User: What chemical problem does this site on a bacterial response regulator receiver protein pose for a nanobody?

Reply: It mixes greasy side chains with charges of both signs. A binder has to cover exposed leucine and phenylalanine while accommodating the lysines and glutamates beside them.

User: Here is the target: MKSIDILIADDEPHIVRALSFIFSKAGFVVDTAVNGEEALSKCRSLTPRIAFFDLVMPKLDGIQLCQLIKAETRQQTPYIIILTCKGQDIDKEMCLTAGANDFMTKPFSPKEVMEKVRFLLGEE

And the starting nanobody: QVQLVESGGGLVQPGRSLRLSCAASGYSLSIFIMAWYRQAPGKQRELVASISSDGYTTYADSVKGRFTISRDNGKNTVYLQMNSLKPEDTAVYYCNVNGSNYWGQGTQVTVSS

Co-folded model of the target and the binder:
Amino acid sequence: MKSIDILIADDEPHIVRALSFIFSKAGFVVDTAVNGEEALSKCRSLTPRIAFFDLVMPKLDGIQLCQLIKAETRQQTPYIIILTCKGQDIDKEMCLTAGANDFMTKPFSPKEVMEKVRFLLGEE
Amino acid sequence: QVQLVESGGGLVQPGRSLRLSCAASGYSLSIFIMAWYRQAPGKQRELVASISSDGYTTYADSVKGRFTISRDNGKNTVYLQMNSLKPEDTAVYYCNVNGSNYWGQGTQVTVSS
């Protein structure tokens, strides 16, 4: 069974590149997706420990992704962080009910992002 | 290693109140969504309440209007104010970084006449 540390799903290339760089430089095993269908496929095949899902994506959006993952096996469900834009009106209750564990607003602080990941993966 | 320490539980009569506290060492809780879960004997843990880093709160239907989650980032502490307690609220209460695998020992709340 293959596994990765972090999956990053966002249809904006600069977001994917920025997060991939930060985490890969720190030594984490990272993969990416540019739409919701690719993200779902990779969650199933690569079993990420943490998943960053953009709220708005082609094919399946971040809420739909959470719902589908929550409905499947619960043995290796990723910790899901929804990416939002500053000023974006989101229904936080709907996202949390669907299975999201946290939110992160773009633009993100590299220090805060890394602090979250290190805590969740048990690193200092 | 992160340690979440719950406190404030006890044995109380129906209709009374308790305030639970959750403290952490080693990490700042301020950047996370924090949650209270509870687990009654023979049941699965269930989400009771959550609070985001910016103060947005959610509650299970069974506790809405009776329980209030809050946080004091200066003290690195999360609270659960439990009013109008019912026997159905009897459980071990756990503080958790929302949905993470980090669990403390919990604090027992028993509501009994």
């Amino acid at each position: 069974m293959k596994s990765i540390d972090i999956l990053i799903a966002d249809d904006e290339p600069h977001i994917v590149r920025a997060l991939s760089f930060i985490f890969s430089k720190a030594g984490f095993v990272v993969d990416t997706a540019v739409n919701g269908e690719e993200a779902l496929s990779k969650c199933r095949s690569l079993t990420p420990r943490i998943a960053f899902f953009d709220l708005v994506m082609p094919k399946l959006d971040g809420i739909q992704l959470c719902q589908l993952i929550k409905a499947e096996t619960r043995q290796q469900t990723p910790y899901i962080i929804i990416l939002t834009c500053k000023g974006q009106d989101i229904d936080k209750e709907m996202c949390l009910t669907a299975g999201a564990n946290d939110f992160m607003t773009k633009p993100f602080s590299p220090k805060e992002v890394m602090e979250k990941v290190r805590f969740l993966l048990g690193e200092e | 290693q992160v340690q979440l320490v719950e406190s404030g539980g006890g044995l109380v009569q129906p209709g009374r109140s308790l305030r639970l506290s959750c403290a952490a060492s080693g990490y700042s809780l301020s950047i996370f969504i924090m949650a209270w879960y509870r687990q009654a004997p023979g049941k699965q843990r269930e989400l009771v309440a959550s609070i985001s880093s910016d103060g947005y709160t959610t509650y299970a239907d069974s506790v809405k209007g009776r329980f209030t989650i809050s946080r004091d980032n200066g003290k690195n502490t999360v609270y659960l104010q439990m009013n109008s307690l019912k026997p159905e609220d009897t459980a071990v209460y756990y503080c958790n970084v929302n949905g993470s695998n980090y669990w403390g020992q919990g604090t027992q709340v028993t509501v009994s006449s």

How are the mutants judged?

Reply: Every structure and outcome is computed, with no laboratory measurement behind it. Each mutant is compared with the template, the best design so far. Swaps are always in the nanobody, which is numbered sequentially rather than by an antibody scheme.

User: What happens with asparagine 98 to glutamate and serine 100 to methionine, both in CDR3?

Reply: The pair is predicted to impair binding severely. In the template, Asn98 hydrogen-bonds with the target's Asn101, and Ser100 rests against the target's Tyr79. The mutant cannot be placed reliably, so its contacts offer no explanation, and the starting design stays.

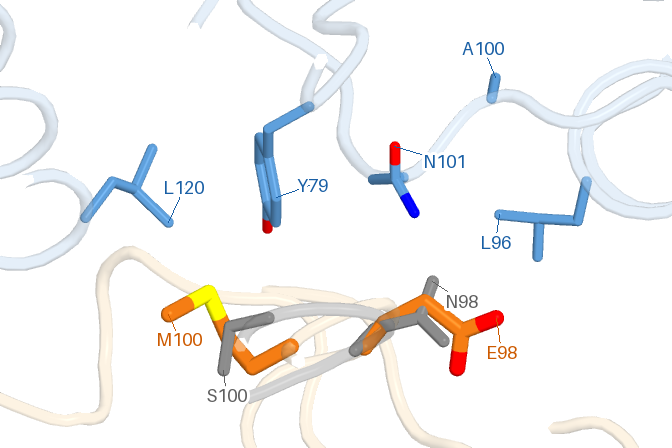
Asparagine 98 to glutamate and serine 100 to methionine near the target's Tyr79 and Asn101, with old side chains gray, new ones orange and target residues blue. In every panel, a dashed line is a polar contact in that particular model; the text follows the consensus of the predictions, so the two can differ.

User: What about isoleucine 33 to leucine, in CDR1?

Reply: This is predicted to improve binding greatly, and it becomes the template. Ile33 packs against the target's strand residues Asp102 and Phe103. Leucine keeps those contacts, reaches the target's Leu96 and adds a backbone hydrogen bond to Asp102. Branching farther from the backbone probably lets it fit this hydrophobic patch while the main chain settles against the strand. In CDR2, Thr58 also gains contact with the target's Glu93.

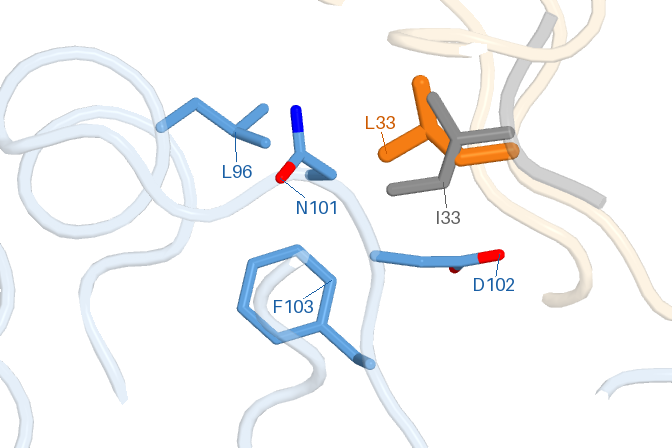
Isoleucine 33 to leucine, with the target's Leu96, Asp102 and Phe103.

User: And isoleucine 31 to histidine with tyrosine 56 to serine?

Reply: Together they are predicted to improve binding, and both carry forward. In CDR1, His31 keeps contact with the target's Glu112 and a backbone hydrogen bond to its Lys116, but packs less widely than isoleucine. In CDR2, Ser56 trades tyrosine's packing on the target's Lys92 and Glu93 for a hydrogen bond to Lys92. The binder's Ser52 and Thr58 also engage that lysine, and its Leu29 meets the target's Phe119. A smaller residue may let CDR2 close around Lys92, though neither swap can be credited alone.

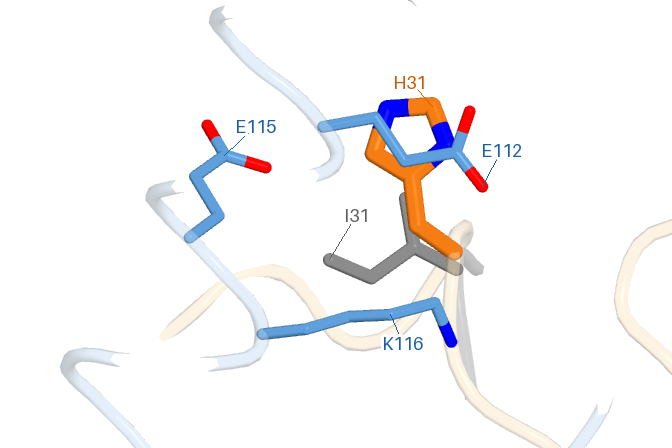
Isoleucine 31 to histidine, with the target's Glu112, Glu115 and Lys116.

User: How does serine 56 to tyrosine fare alongside threonine 58 to asparagine?

Reply: This mutant is predicted to impair binding sharply. Tyr56 packs on the target's Lys92 and Glu93 and bonds to the Glu93 backbone, but the serine hydrogen bonds to Lys92 from positions 52 and 56 disappear. Asn58 only grazes Glu93, where threonine lies against both residues. Loosening the polar hold on the lysine may be the cost.

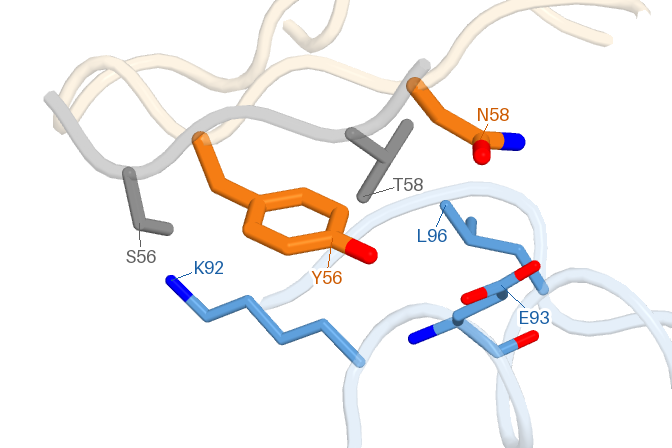
Serine 56 to tyrosine and threonine 58 to asparagine, with the target's Lys92 and Glu93.

User: What of histidine 31 to glycine and threonine 58 to aspartate?

Reply: They are predicted to impair binding heavily. Gly31 retains the backbone bond to the target's Lys116 but has no side chain to cover its Glu112. Asp58 loses threonine's contact with the target's Lys92 and puts a negative charge beside its Glu93. Lost packing and charge repulsion could both contribute.

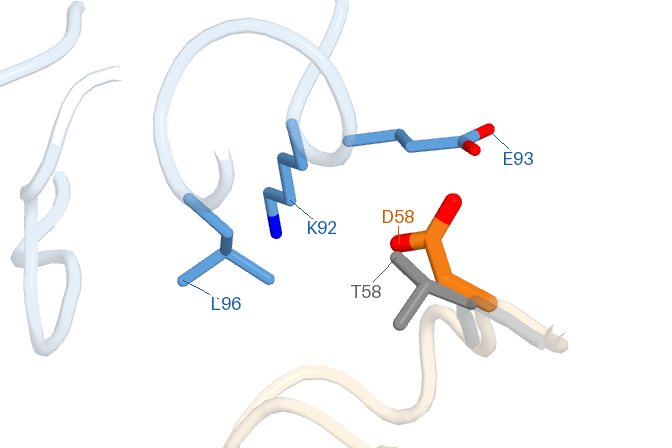
Threonine 58 to aspartate, with the target's Lys92 and Glu93.

User: And tyrosine 102 to glutamate, in CDR3?

Reply: That swap is predicted to impair binding. Tyr102 lies against the target's Phe119 and Glu123, whereas glutamate finds no lasting contact, and the binder's Leu29 also leaves Phe119. An aromatic ring likely covers phenylalanine better than a carboxylate that prefers water.

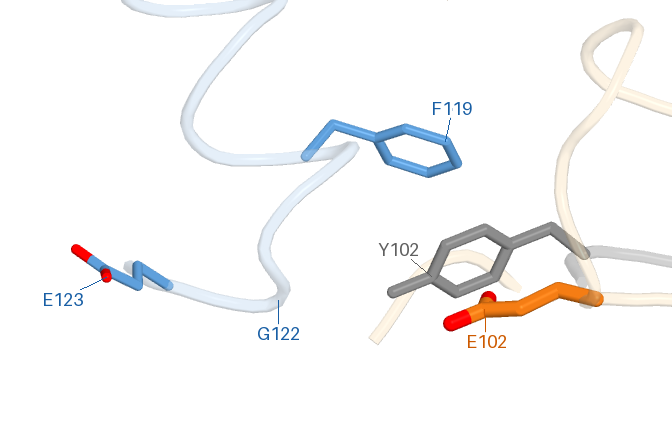
Tyrosine 102 to glutamate, with the target's Phe119 and Glu123.

User: What does leucine 33 to isoleucine do in this template?

Reply: It is predicted to impair binding by a wide margin. Isoleucine still touches the target's Asp102 and Phe103 but gives up Leu96 and the backbone bond to Asp102. The binder's Ser52 and Thr58 also let go of the target's Lys92. Since these side chains are isomers, shape appears to matter beyond greasiness.

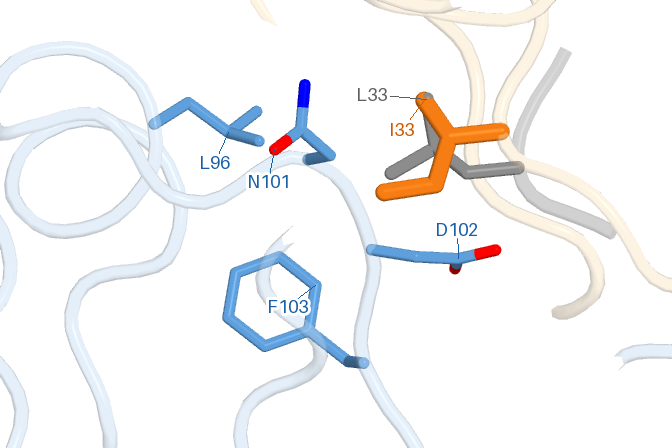
Leucine 33 to isoleucine, with the target's Leu96, Asp102 and Phe103.

User: How about tyrosine 59 to valine with serine 100 to glycine?

Reply: The combination is predicted to impair binding strongly. In CDR2, Tyr59 only brushes the target's Glu93, and valine makes no lasting contact. Gly100, like serine, skims the target's Tyr79. Such small differences explain little, but Thr58 loses the target's Lys92 and Tyr102 loses its Phe119, suggesting an indirect effect on the loops.

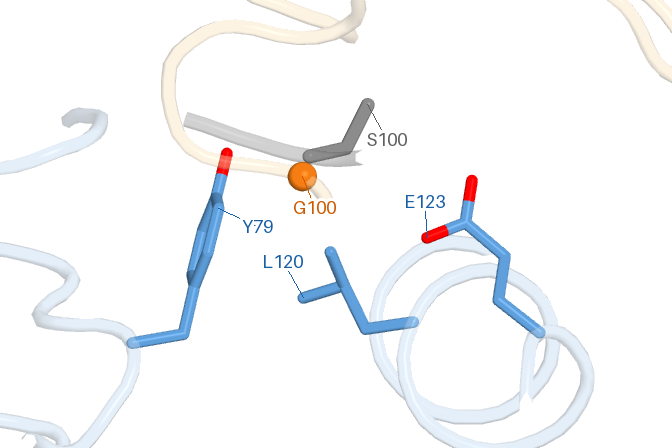
Serine 100 to glycine, with the target's Tyr79, Leu120 and Glu123.

User: What comes of tyrosine 27 to glutamine and histidine 31 to isoleucine?

Reply: These CDR1 swaps are predicted to improve binding, and both join the template. Tyr27 hydrogen-bonds to the backbone of the target's Glu115; Gln27 bonds to its side chain and still packs on the target's Phe119. Ile31 extends histidine's packing from the target's Glu112 to Glu115 and Lys116, plausibly along the carbon stems of these charged residues. Leu29 loses its contact with Phe119, and which swap supplies the gain is unresolved.

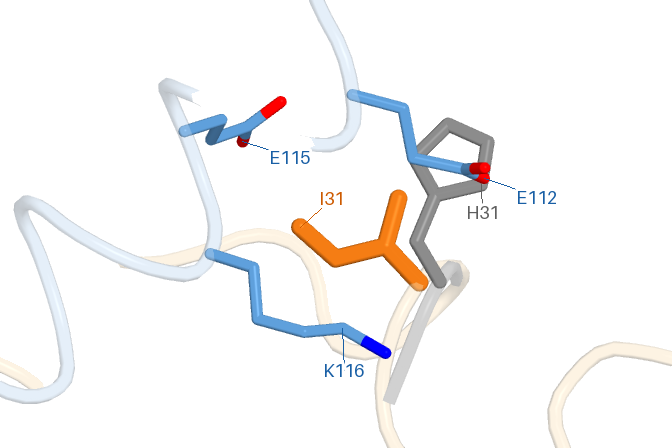
Histidine 31 to isoleucine, with the target's Glu112, Glu115 and Lys116.

User: And threonine 58 to asparagine with glycine 99 to serine?

Reply: This pairing is predicted to impair binding substantially. Asn58 packs on the target's Glu93 and Leu96 rather than Lys92 and Glu93. In CDR3, Ser99 presses on the target's Tyr79, which glycine only skims, and the backbone bond to Tyr79 shifts from the binder's Asn98 to Val97. The added contacts may reflect a displaced loop rather than a closer fit.

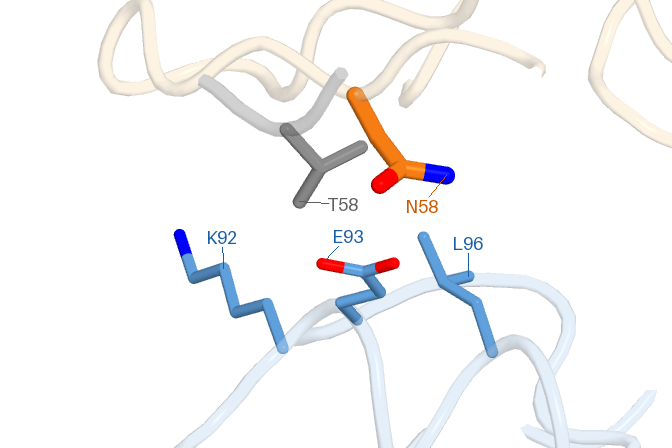
Threonine 58 to asparagine, with the target's Lys92, Glu93 and Leu96.

User: What about serine 28 to glycine, in CDR1?

Reply: It is predicted to impair binding. Ser28 makes only glancing contact with the target's Glu115, and glycine makes none that lasts. That hardly accounts for the result; glycine's flexibility may leave the loop less well organized.

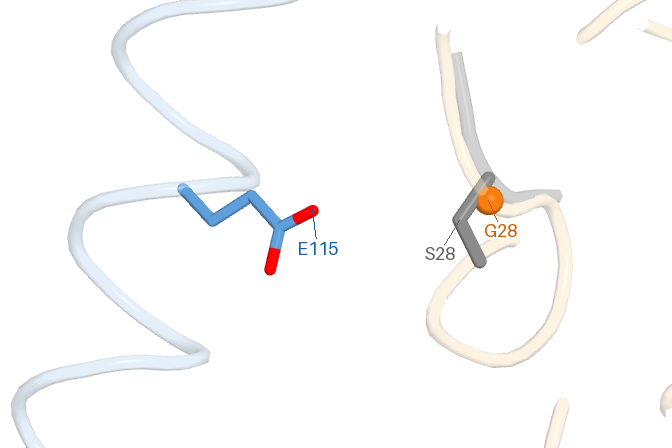
Serine 28 to glycine, with the target's Glu115.

User: How do phenylalanine 32 to asparagine and serine 56 to tyrosine turn out?

Reply: They are predicted to impair binding markedly. In CDR1, Phe32 packs against the target's Lys116 and Phe119, while asparagine offers just a hydrogen bond to the Lys116 backbone. Tyr56 leans on the target's Lys92 instead of bonding to it, and Ser52 and Thr58 lose that lysine too. Both patches seem to suffer, so the blame cannot be divided.

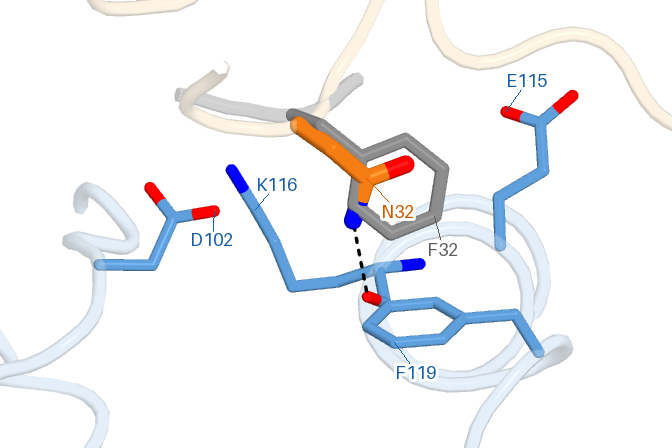
Phenylalanine 32 to asparagine, with the target's Lys116 and Phe119.

User: And serine 100 to asparagine alone?

Reply: Even alone, it is predicted to impair binding severely. Serine grazes the target's Tyr79, and asparagine grazes Tyr79, Phe119 and Leu120. These faint contacts do not explain the drop. Serine may suit the CDR3 turn, though the methionine and glycine mutants cannot confirm this because they carry other swaps.

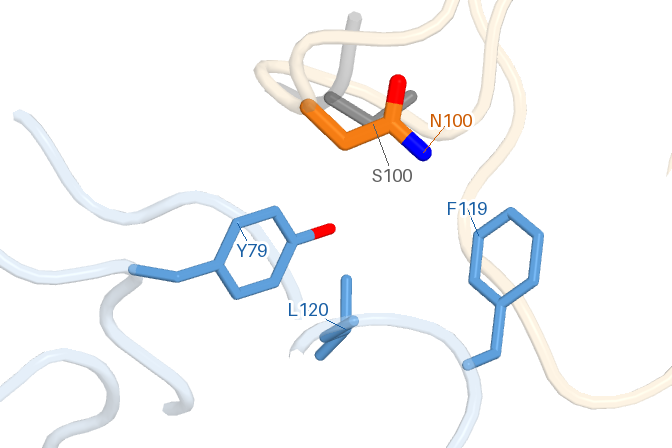
Serine 100 to asparagine, with the target's Tyr79, Phe119 and Leu120.

User: What follows from glutamine 27 to tyrosine with phenylalanine 32 to threonine?

Reply: This mutant is predicted to impair binding greatly. Both new residues still touch the target's Phe119, but Tyr27 lacks glutamine's bond to its Glu115, and Thr32 lacks phenylalanine's packing on its Lys116. Between them, Ile31 moves off the target's Glu112 and Lys116 toward Phe119, as though CDR1 slips along the helix.

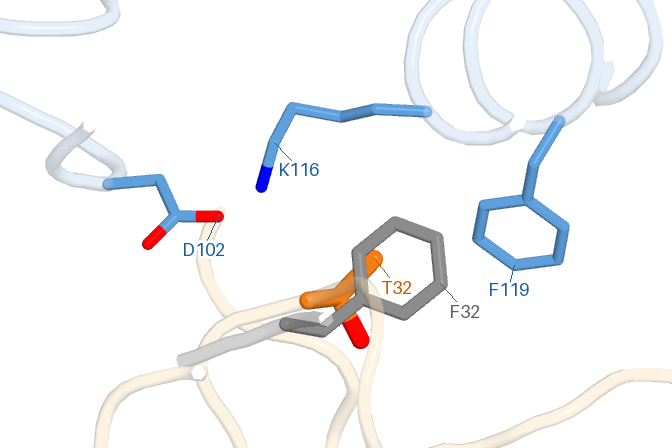
Phenylalanine 32 to threonine, with the target's Lys116 and Phe119.

User: What about tyrosine 59 to arginine and glycine 99 to lysine?

Reply: The two are predicted to impair binding steeply. Arg59, like tyrosine, merely brushes the target's Glu93, forming no salt bridge. Lys99 skims the target's Gly99 and Asn101, where the binder's glycine skims Tyr79 and Asn101. The contacts leave the loss unexplained, although CDR3 may need glycine's backbone freedom.

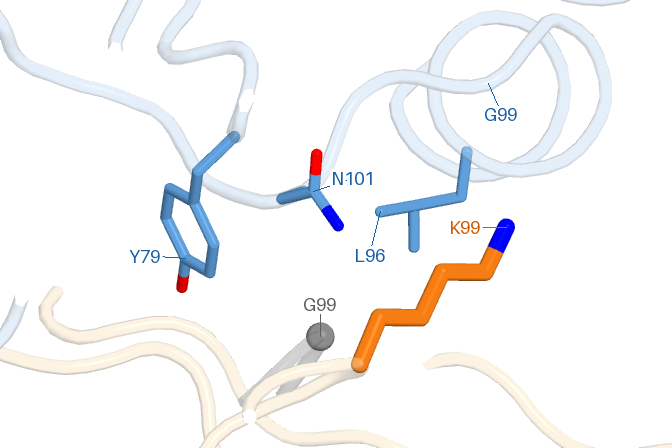
Glycine 99 to lysine, with the target's Tyr79, Gly99 and Asn101.

User: And glutamine 27 to tryptophan with aspartate 54 to tyrosine?

Reply: These are predicted to impair binding considerably. Trp27 keeps contact with the target's Phe119 but drops the bond to its Glu115. In CDR2, Tyr54 packs on the target's Thr105 and bonds to its backbone, giving up aspartate's salt bridge with the target's Lys92. Ser52 loses that lysine as well. The new aromatic contacts apparently cannot repay the lost polar ones.

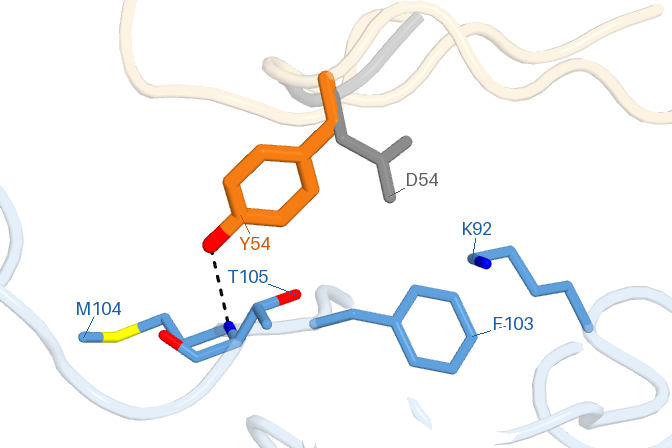
Aspartate 54 to tyrosine, with the target's Lys92 and Thr105.

User: How does aspartate 54 to serine do with tyrosine 59 to tryptophan?

Reply: This pair is predicted to impair binding. Ser54 replaces the salt bridge to the target's Lys92 with a neutral hydrogen bond, and Trp59 grazes the target's Glu93 much as tyrosine does. The missing charge is a plausible cause, but tryptophan may contribute.

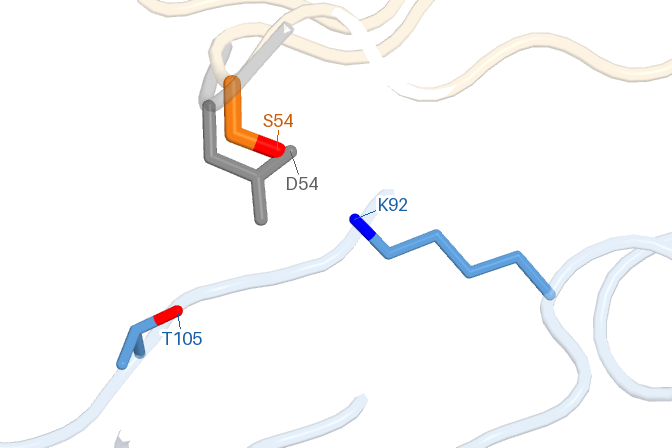
Aspartate 54 to serine, with the target's Lys92 and Thr105.

User: Which design comes out best overall?

Reply: The one carrying tyrosine 27 to glutamine, isoleucine 33 to leucine and tyrosine 56 to serine, with isoleucine restored at position 31. It is predicted to bind far better than the start, and its interface is modelled with confidence.

Its sequence is: QVQLVESGGGLVQPGRSLRLSCAASGQSLSIFLMAWYRQAPGKQRELVASISSDGSTTYADSVKGRFTISRDNGKNTVYLQMNSLKPEDTAVYYCNVNGSNYWGQGTQVTVSS

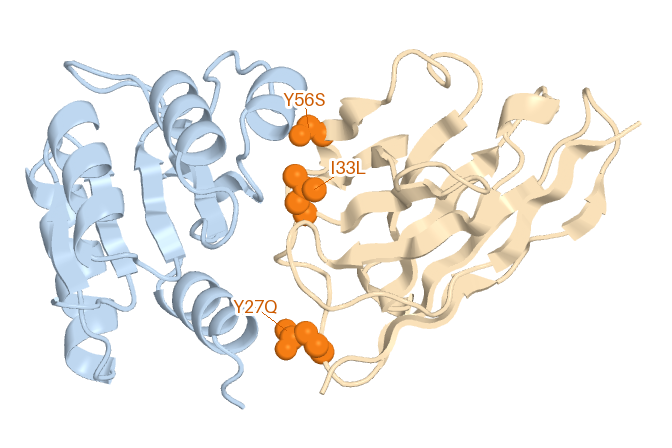
The whole final complex, with the target pale blue, the binder pale orange and side chains that differ from the start as orange spheres.

User: So what does this target want from a binder?

Reply: The predictions most clearly favor leucine at binder position 33, covering the target's Leu96 and Phe103 with a backbone bond to its Asp102. They also favor hydrophobic cover for the target's Phe119, from Val2, Phe32, Val97 and Tyr102. On that same helix, Ile31 lies along the target's Glu112, Glu115 and Lys116, while Gln27 supplies an amide to Glu115.

Around the target's Lys92, the favored arrangement is small and polar: Ser52, negatively charged Asp54 and Ser56, with Thr58 packed alongside. The framework's Lys64 pairs with the target's Glu93, and Asn98 bonds with its Tyr79 and Asn101. Support for positions 27, 31, 32, 54, 56 and 58 comes only from paired swaps, so it is less certain.

The predictions argue against isoleucine at 33, glutamate at 102, and probably small polar residues at 32, bulky rings at 54 or 56, and an acid at 58 beside the target's Glu93. They also favor keeping Ser28, Tyr59, Gly99 and Ser100, which hardly touch the target but may hold the loops in shape.